Designing a minibinder for a bacterial mannose-6-phosphate isomerase

The target is a bacterial mannose-6-phosphate isomerase of the cupin superfamily, or possibly one domain of it.

Target sequence: MIHRATELETFAKEMFGGPGDVHFTKIVPAEGLAGKGRLFNIGLLKPGCAVGMHGHKGEMEIYYILEGHGLYNDNGTETPVGPGDVTVCPDGESHGLLNTGDTDLKMVALILFAQ

Starting binder sequence: STEEMIRREAEVIIEWAERRLRETGDIEEVIAAAEEQLENAAHELYGPGEYKSPPGRALFEEQVAILRRRLEAVAAQ

The predicted pose of the binder on its target:
């Protein structure tokens, strides 16, 4: 099976009270993740936009940063991130991501169930 | 539609919760985790303002009711 790039579902929403919108493209929708996770998206944050602080329970979330620069909030501790960096929010923890650069921040987001 | 995306993701979450309950037997912990996942999914697709609106709130409450009924059914087996 092939999911064609031009047919992927896209949306833009304010995320968890963060400033601006996050533009998401669903890579594989939740029903296609074999019961192992619920989210596999490309996320694009314009300058100054953010995914607000939020928690995970029974699941974990990974961001893989492809382009741009941001500030990753890891349970209240803010750390710069850029291309090639990987963030992991384990089960029971909280995180957020702010685009602090002057170009788009693009990342892959993956939510896996903790088992 | 946004509502359709929420319902599809909610079904994945509820199915995970049923499997987790069969494995652990801890219905209260599984409900707490699955309800938070449903709430986050609603935030991701509605945004925080729309989540609290009557349609967004009603959809979330509907999914939580479905979750609780299905977990109670698993626990009764």
């Amino acid at each position: 099976m092939i999911h064609r790039a031009t047919e992927l579902e896209t949306f833009a929403k304010e995320m968890f009270g963060g400033p601006g919108d996050v533009h998401f493209t669903k890579i594989v929708p939740a029903e296609g993740l074999a019961g192992k996770g619920r989210l596999f998206n490309i996320g694009l944050l314009k300058p100054g936009c953010a995914v607000g602080m939020h928690g995970h329970k029974g699941e974990m979330e990974i961001y893989y940063i492809l382009e741009g620069h941001g500030l990753y909030n890891d349970n209240g501790t803010e750390t710069p991130v850029g291309p090639g960096d990987v963030t992991v929010c384990p089960d029971g923890e909280s995180h957020g991501l702010l685009n602090t650069g002057d170009t788009d921040l693009k990342m892959v987001a993956l939510i896996l169930f903790a088992q | 539609s946004t509502e359709e995306m929420i319902r599809r993701e909610a079904e994945v979450i509820i199915e995970w919760a049923e499997r987790r309950l069969r494995e652990t037997g801890d219905i209260e912990e599984v409900i707490a985790a699955a309800e938070e996942q449903l709430e986050n999914a609603a935030h991701e697709l509605y945004g925080p303002g729309e989540y609290k609106s009557p349609p967004g709130r009603a959809l979330f409450e509907e999914q939580v009711a479905i979750l609780r009924r299905r977990l109670e059914a698993v626990a009764a087996q």

Every structure and binding outcome here comes from prediction, and none has been measured.

1. Problem: What does Y46->L, in the binder's second helix, do to the starting design? Solution: Computed binding goes up, and this mutant becomes the best design so far. Y46 has no consistent contact with the target, and the smaller leucine only grazes target K13. So faint a contact does little to explain the gain.

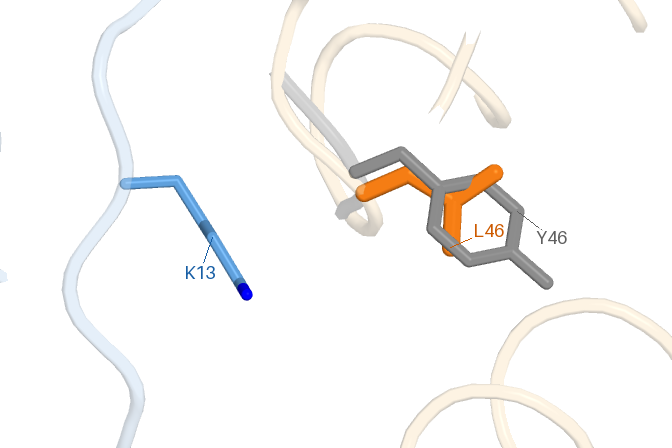
Y46->L beside target K13, with the old side chain in gray, the new one in orange and the target residue in blue. These views use one predicted model apiece and draw its polar contacts as dashes; the discussion ignores those that don't recur across predictions.

2. Problem: How does the binder fare with W16->R in its first helix? Solution: The change is predicted to be damaging, so W16 stays. Tryptophan lies against target G58 and F113. Arginine still reaches F113 and hydrogen bonds to the backbone of target Q115, but it loses G58. A broad aromatic ring probably covers this patch better than a flexible, charged chain does.

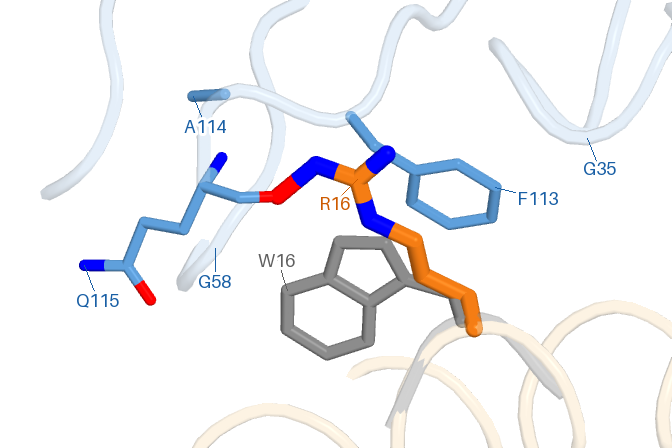
W16->R with target G35, G58, F113, A114 and Q115.

3. Problem: What happens with R8->N, also in the first helix? Solution: Computed binding holds steady, and the change is not kept. Arginine forms a salt bridge with target E9 and rests against target E31. Asparagine gives up the salt bridge but stays against E31 and hydrogen bonds to it, while binder R20 loses touch with target Q115. Either the new bond compensates or the lost contacts contribute little.

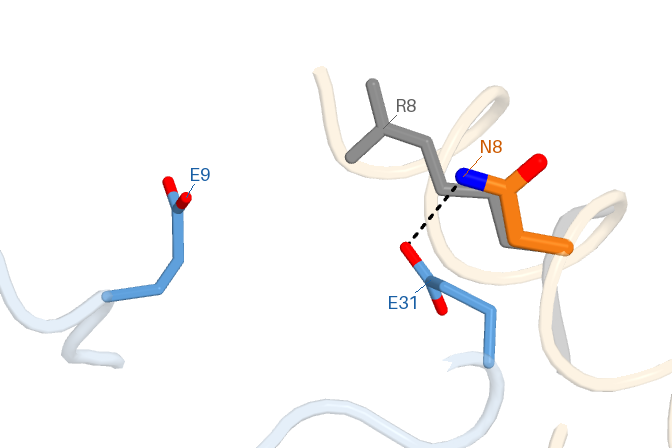
R8->N with target E9 and E31.

4. Problem: What is the effect of P48->T in the third helix? Solution: It is predicted to be advantageous, and it joins L46 in the best design so far. Proline simply sits against target E14. Threonine keeps that contact and adds two hydrogen bonds, one between its backbone and that of E14, the other to the backbone of target G17. Proline has neither a backbone NH nor a hydroxyl, so the gain plausibly comes from giving this target loop polar groups to pair with.

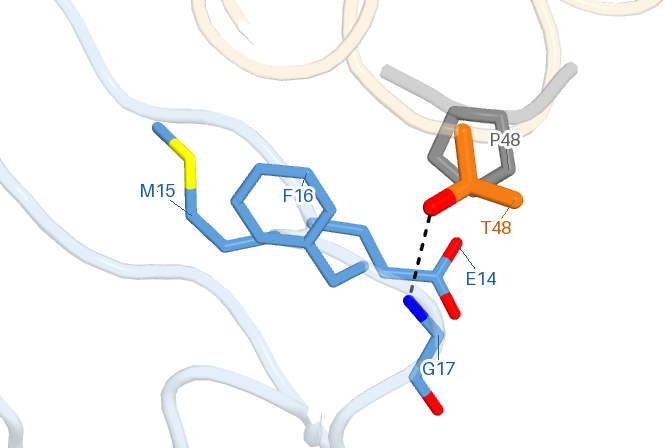
P48->T alongside target E14, M15, F16 and G17.

5. Problem: How does A32->K, in the second helix, compare with the best design so far? Solution: Computed binding is about the same, so A32 remains. Alanine only brushes target K57, whereas the longer lysine lies against it. Binder T48 also gains a hydrogen bond to the backbone of target F16. Bringing two positively charged side chains together may offset any benefit from the added contact.

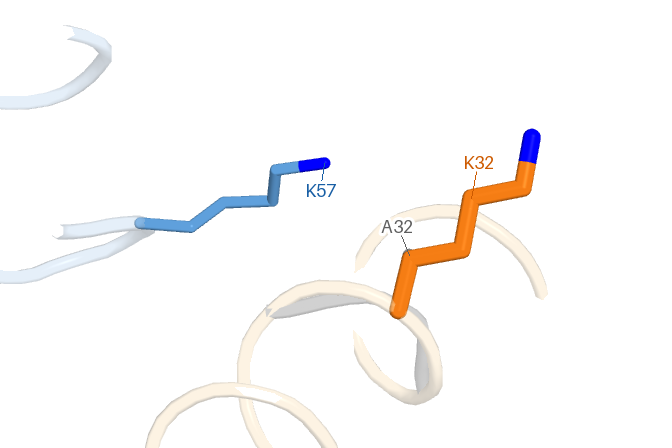
A32->K next to target K57.

6. Problem: What follows from Q37->Y in the second helix? Solution: Computed binding goes down sharply, and the mutant is dropped. Glutamine hydrogen bonds to the backbone of target K57 while fitting against target E59 and F113. With tyrosine, the binder cannot be placed reliably on the target, so there are no new contacts to read. The likely trouble is a bulky, rigid ring in a space suited to a slim polar side chain.

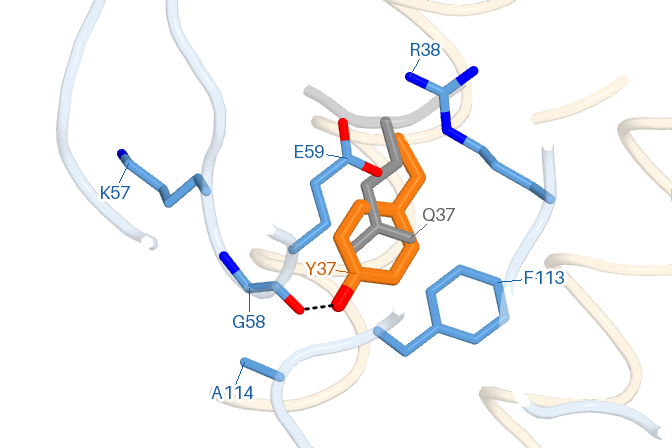
Q37->Y among target R38, K57, G58, E59, F113 and A114.

7. Problem: Back in the first helix, what does W16->Y do? Solution: It is predicted to be tolerated, and with no gain W16 is retained. In the best design so far, tryptophan touches target G58 and F113 and hydrogen bonds to the backbone of target Q115. Tyrosine keeps F113 and that bond, and leans on Q115 in place of G58. Binder R19 loses its bond to the backbone of target G35. Since both tyrosine and arginine lose G58, the aromatic ring seems to be what separates their outcomes.

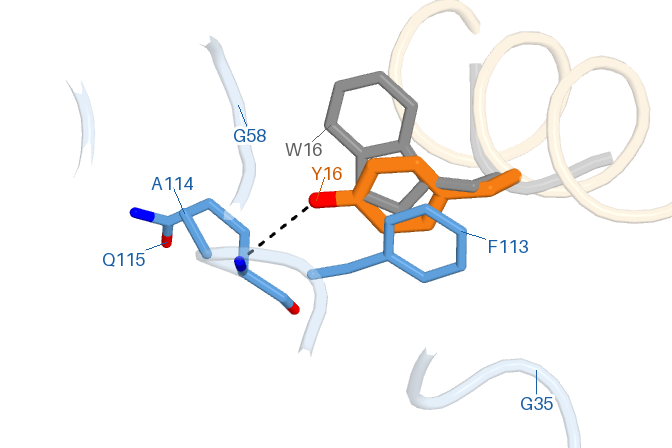
W16->Y with target G35, G58, F113, A114 and Q115.

8. Problem: What comes of V30->T in the second helix? Solution: Computed binding stays level, and V30 is kept. Neither residue makes a lasting contact with the target. Elsewhere, binder R8 is no longer close to the like charge of target K26, with no evident benefit. Threonine is close to valine in shape, which may be why the swap matters so little.

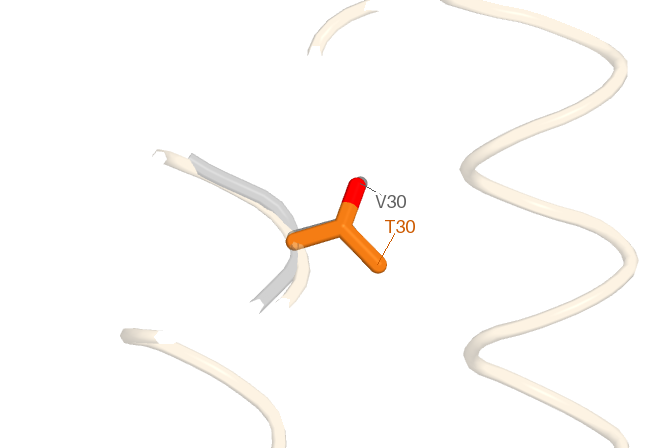
V30->T, with no target residue near enough to be drawn.

9. Problem: How does the design respond to E50->A in the third helix? Solution: The change is predicted to be tolerated, but it is not carried forward. Glutamate makes only glancing contact with target K13, and alanine has no stable partner. Binder H43 picks up a hydrogen bond to the backbone of target F16. Although E50 and K13 carry opposite charges, their attraction appears to add little here.

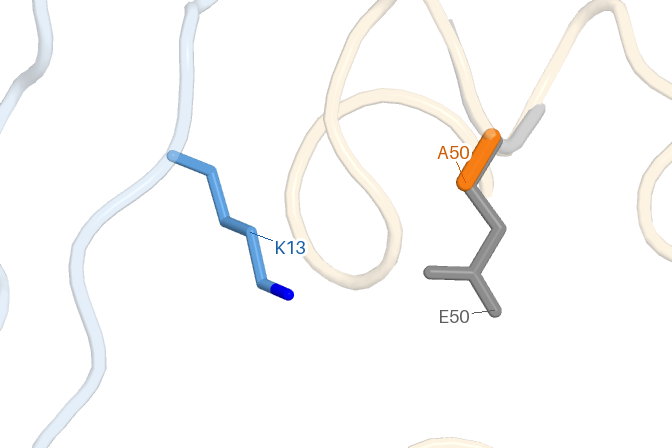
E50->A near target K13.

10. Problem: What happens when the first helix carries I6->Y? Solution: Computed binding goes up, so the best design so far now has Y6, L46 and T48. Neither isoleucine nor tyrosine touches the target consistently, and the differences appear elsewhere. Binder T2 now meets target F11 and K13, and binder M5 also reaches F11, while T48 stops resting against target E14. Tyrosine may act indirectly, by shifting how the start of the first helix sits on the target.

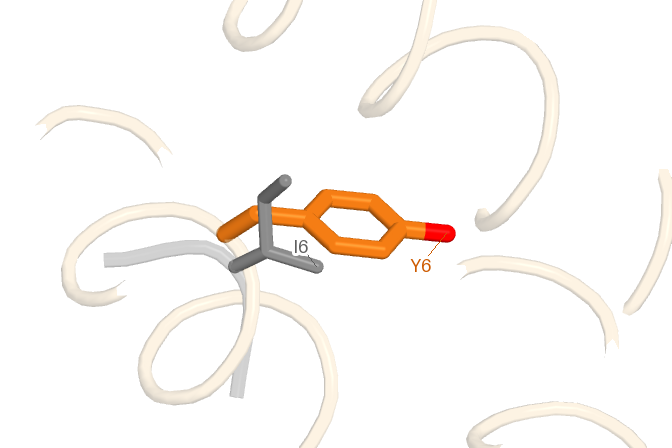
I6->Y, with no target residue within drawing range.

11. Problem: Where does R8->L, in the first helix, leave the design? Solution: Computed binding is essentially unchanged, and R8 stays. Arginine forms salt bridges with target E9 and E31, but it also lies near the positive charge of target K26. Leucine sheds both the attractions and the repulsion while still resting on E31. Together with the asparagine mutant, this suggests that position 8 does not need a charge.

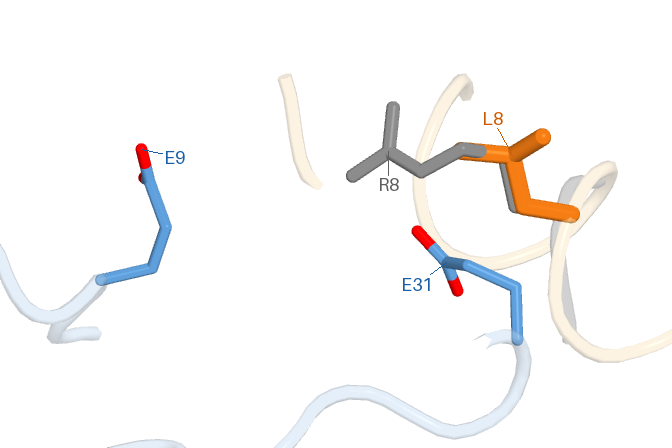
R8->L with target E9 and E31.

12. Problem: What is the result of L45->Y in the second helix? Solution: Computed binding goes down, so L45 is retained. Both side chains lie against target F11. In the mutant, binder M5 loses contact with target K26, and binder E44 is no longer near the like charge of target E61. These shifts give no clear explanation, though the larger, more polar tyrosine may fit less well against F11 and nudge the rest of the interface.

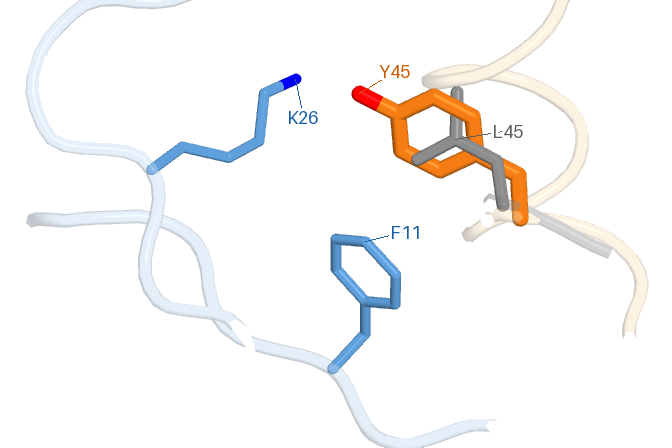
L45->Y with target F11 and K26.

13. Problem: What does E50->F do in the third helix? Solution: It is predicted to be tolerated, and the best design so far stays as it is. Neither glutamate nor phenylalanine holds a contact with the target in this design. An acidic, a small and an aromatic side chain all fare alike at this position, as one would expect if it sits outside the working interface.

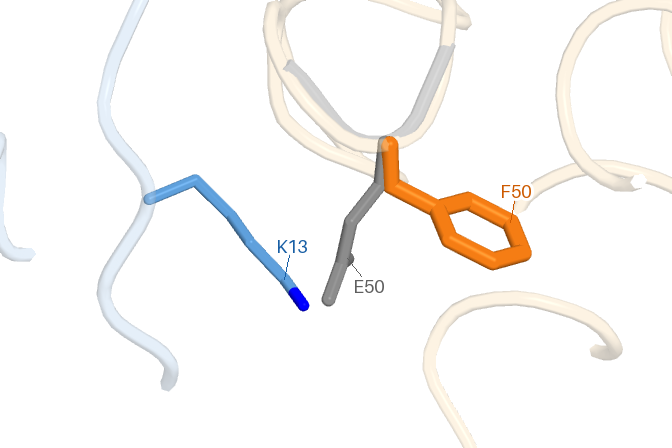
E50->F near target K13.

14. Problem: How does V12->D in the first helix turn out? Solution: This change is predicted to be damaging and is set aside. Valine nestles against target A30, E31 and F113. Aspartate keeps A30 and hydrogen bonds to the backbone of E31, but it loses F113 and puts a negative charge beside that same glutamate. Nearby contacts rearrange too: binder E9 gains a salt bridge with target K26, for example, while binder M5 loses K26. The new polar contacts apparently cannot make up for charge repulsion and lost hydrophobic packing.

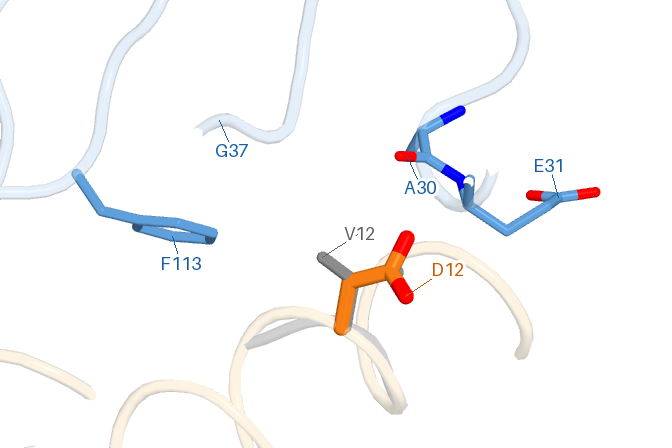
V12->D among target A30, E31, G37 and F113.

15. Problem: What does W16->Y do now that the first helix also carries Y6? Solution: Computed binding again holds level, and W16 stays. Tyrosine keeps target F113, trades target G58 for Q115 and hydrogen bonds to the Q115 backbone. Binder R19 moves its hydrogen bond from the backbone of target G35 to that of Q115, and binder Q37 loses contact with F113. The result supports the idea that either aromatic ring can serve here.

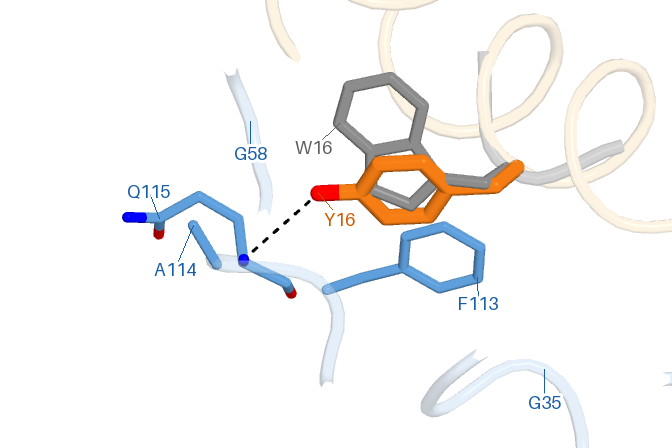
W16->Y shown with target G35, G58, F113, A114 and Q115.

16. Problem: What is the effect of N40->M in the second helix? Solution: Computed binding goes down, and N40 is kept. Asparagine sits against target F16 and hydrogen bonds to the backbone of target G55, while methionine keeps only F16. Binder T48 loses its bond to target G17, binder Q37 gains one to the backbone of target G58, and binder E44 is no longer close to target E61. The lost bonds could matter, or a long nonpolar chain may simply fit this site poorly.

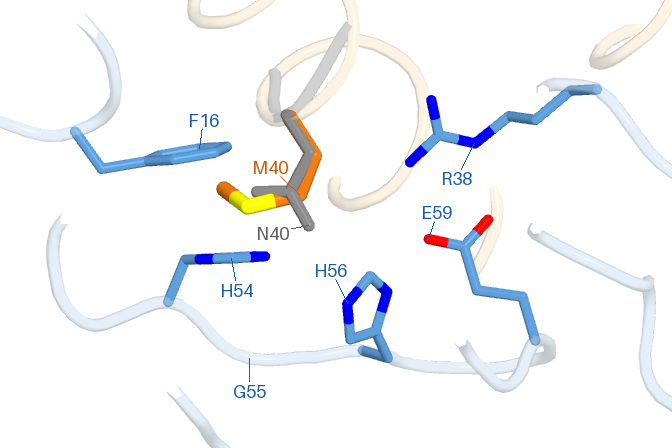
N40->M among target F16, R38, H54, G55, H56 and E59.

17. Problem: How does N40->T fare at the same position? Solution: It is predicted to be tolerated, though it brings no gain and is not adopted. Like methionine, threonine touches target F16 without bonding to target G55, and binder T48 again loses its bond to target G17. Those losses alone therefore seem not to explain the methionine result. The small size and polarity that threonine shares with asparagine are more likely what counts.

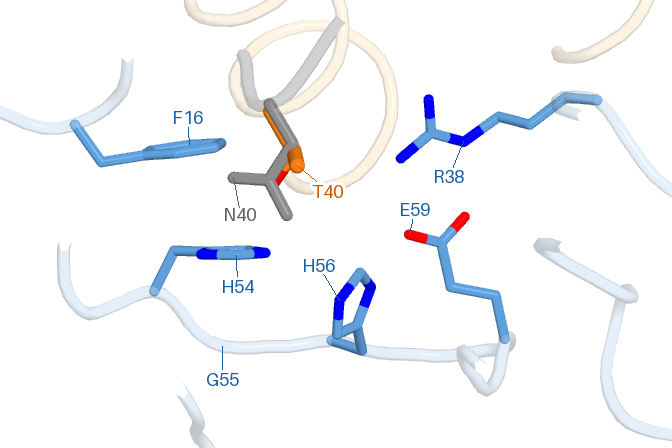
N40->T among target F16, R38, H54, G55, H56 and E59.

The best design overall carries I6->Y/Y46->L/P48->T. Its computed binding ranks far above that of the starting design, and its interface is predicted with confidence.

Final binder sequence: STEEMYRREAEVIIEWAERRLRETGDIEEVIAAAEEQLENAAHELLGTGEYKSPPGRALFEEQVAILRRRLEAVAAQ

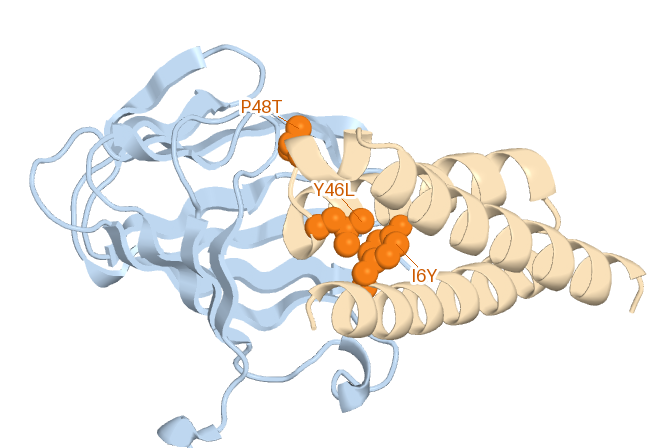
The whole final complex, with the target in pale blue, the binder in pale orange and the side chains that differ from the start as orange spheres.

So what does this target want from a binder? The predictions favor a close fit around target F113, supplied by a compact hydrophobic residue at binder position 12, an aromatic ring at 16 and glutamine at 37, which also bonds to the backbone of target K57. They favor a small polar residue at 40 against target F16, leucine at 45 against target F11, and threonine at 48 to pair with the backbone of the target loop from E14 to G17. Tyrosine at 6 and leucine at 46 are preferred too, despite having little or no direct contact.

Binder E9 and E44 form modelled salt bridges with target R38, as binder E36 does with target K57, but no mutant tests their worth. Binder positions 8, 30, 32 and 50 accept the changes tried with little predicted effect. What the predictions disfavor is a negative charge at 12, arginine at 16, a long nonpolar chain at 40, tyrosine at 45 and, above all, tyrosine's bulky ring at 37.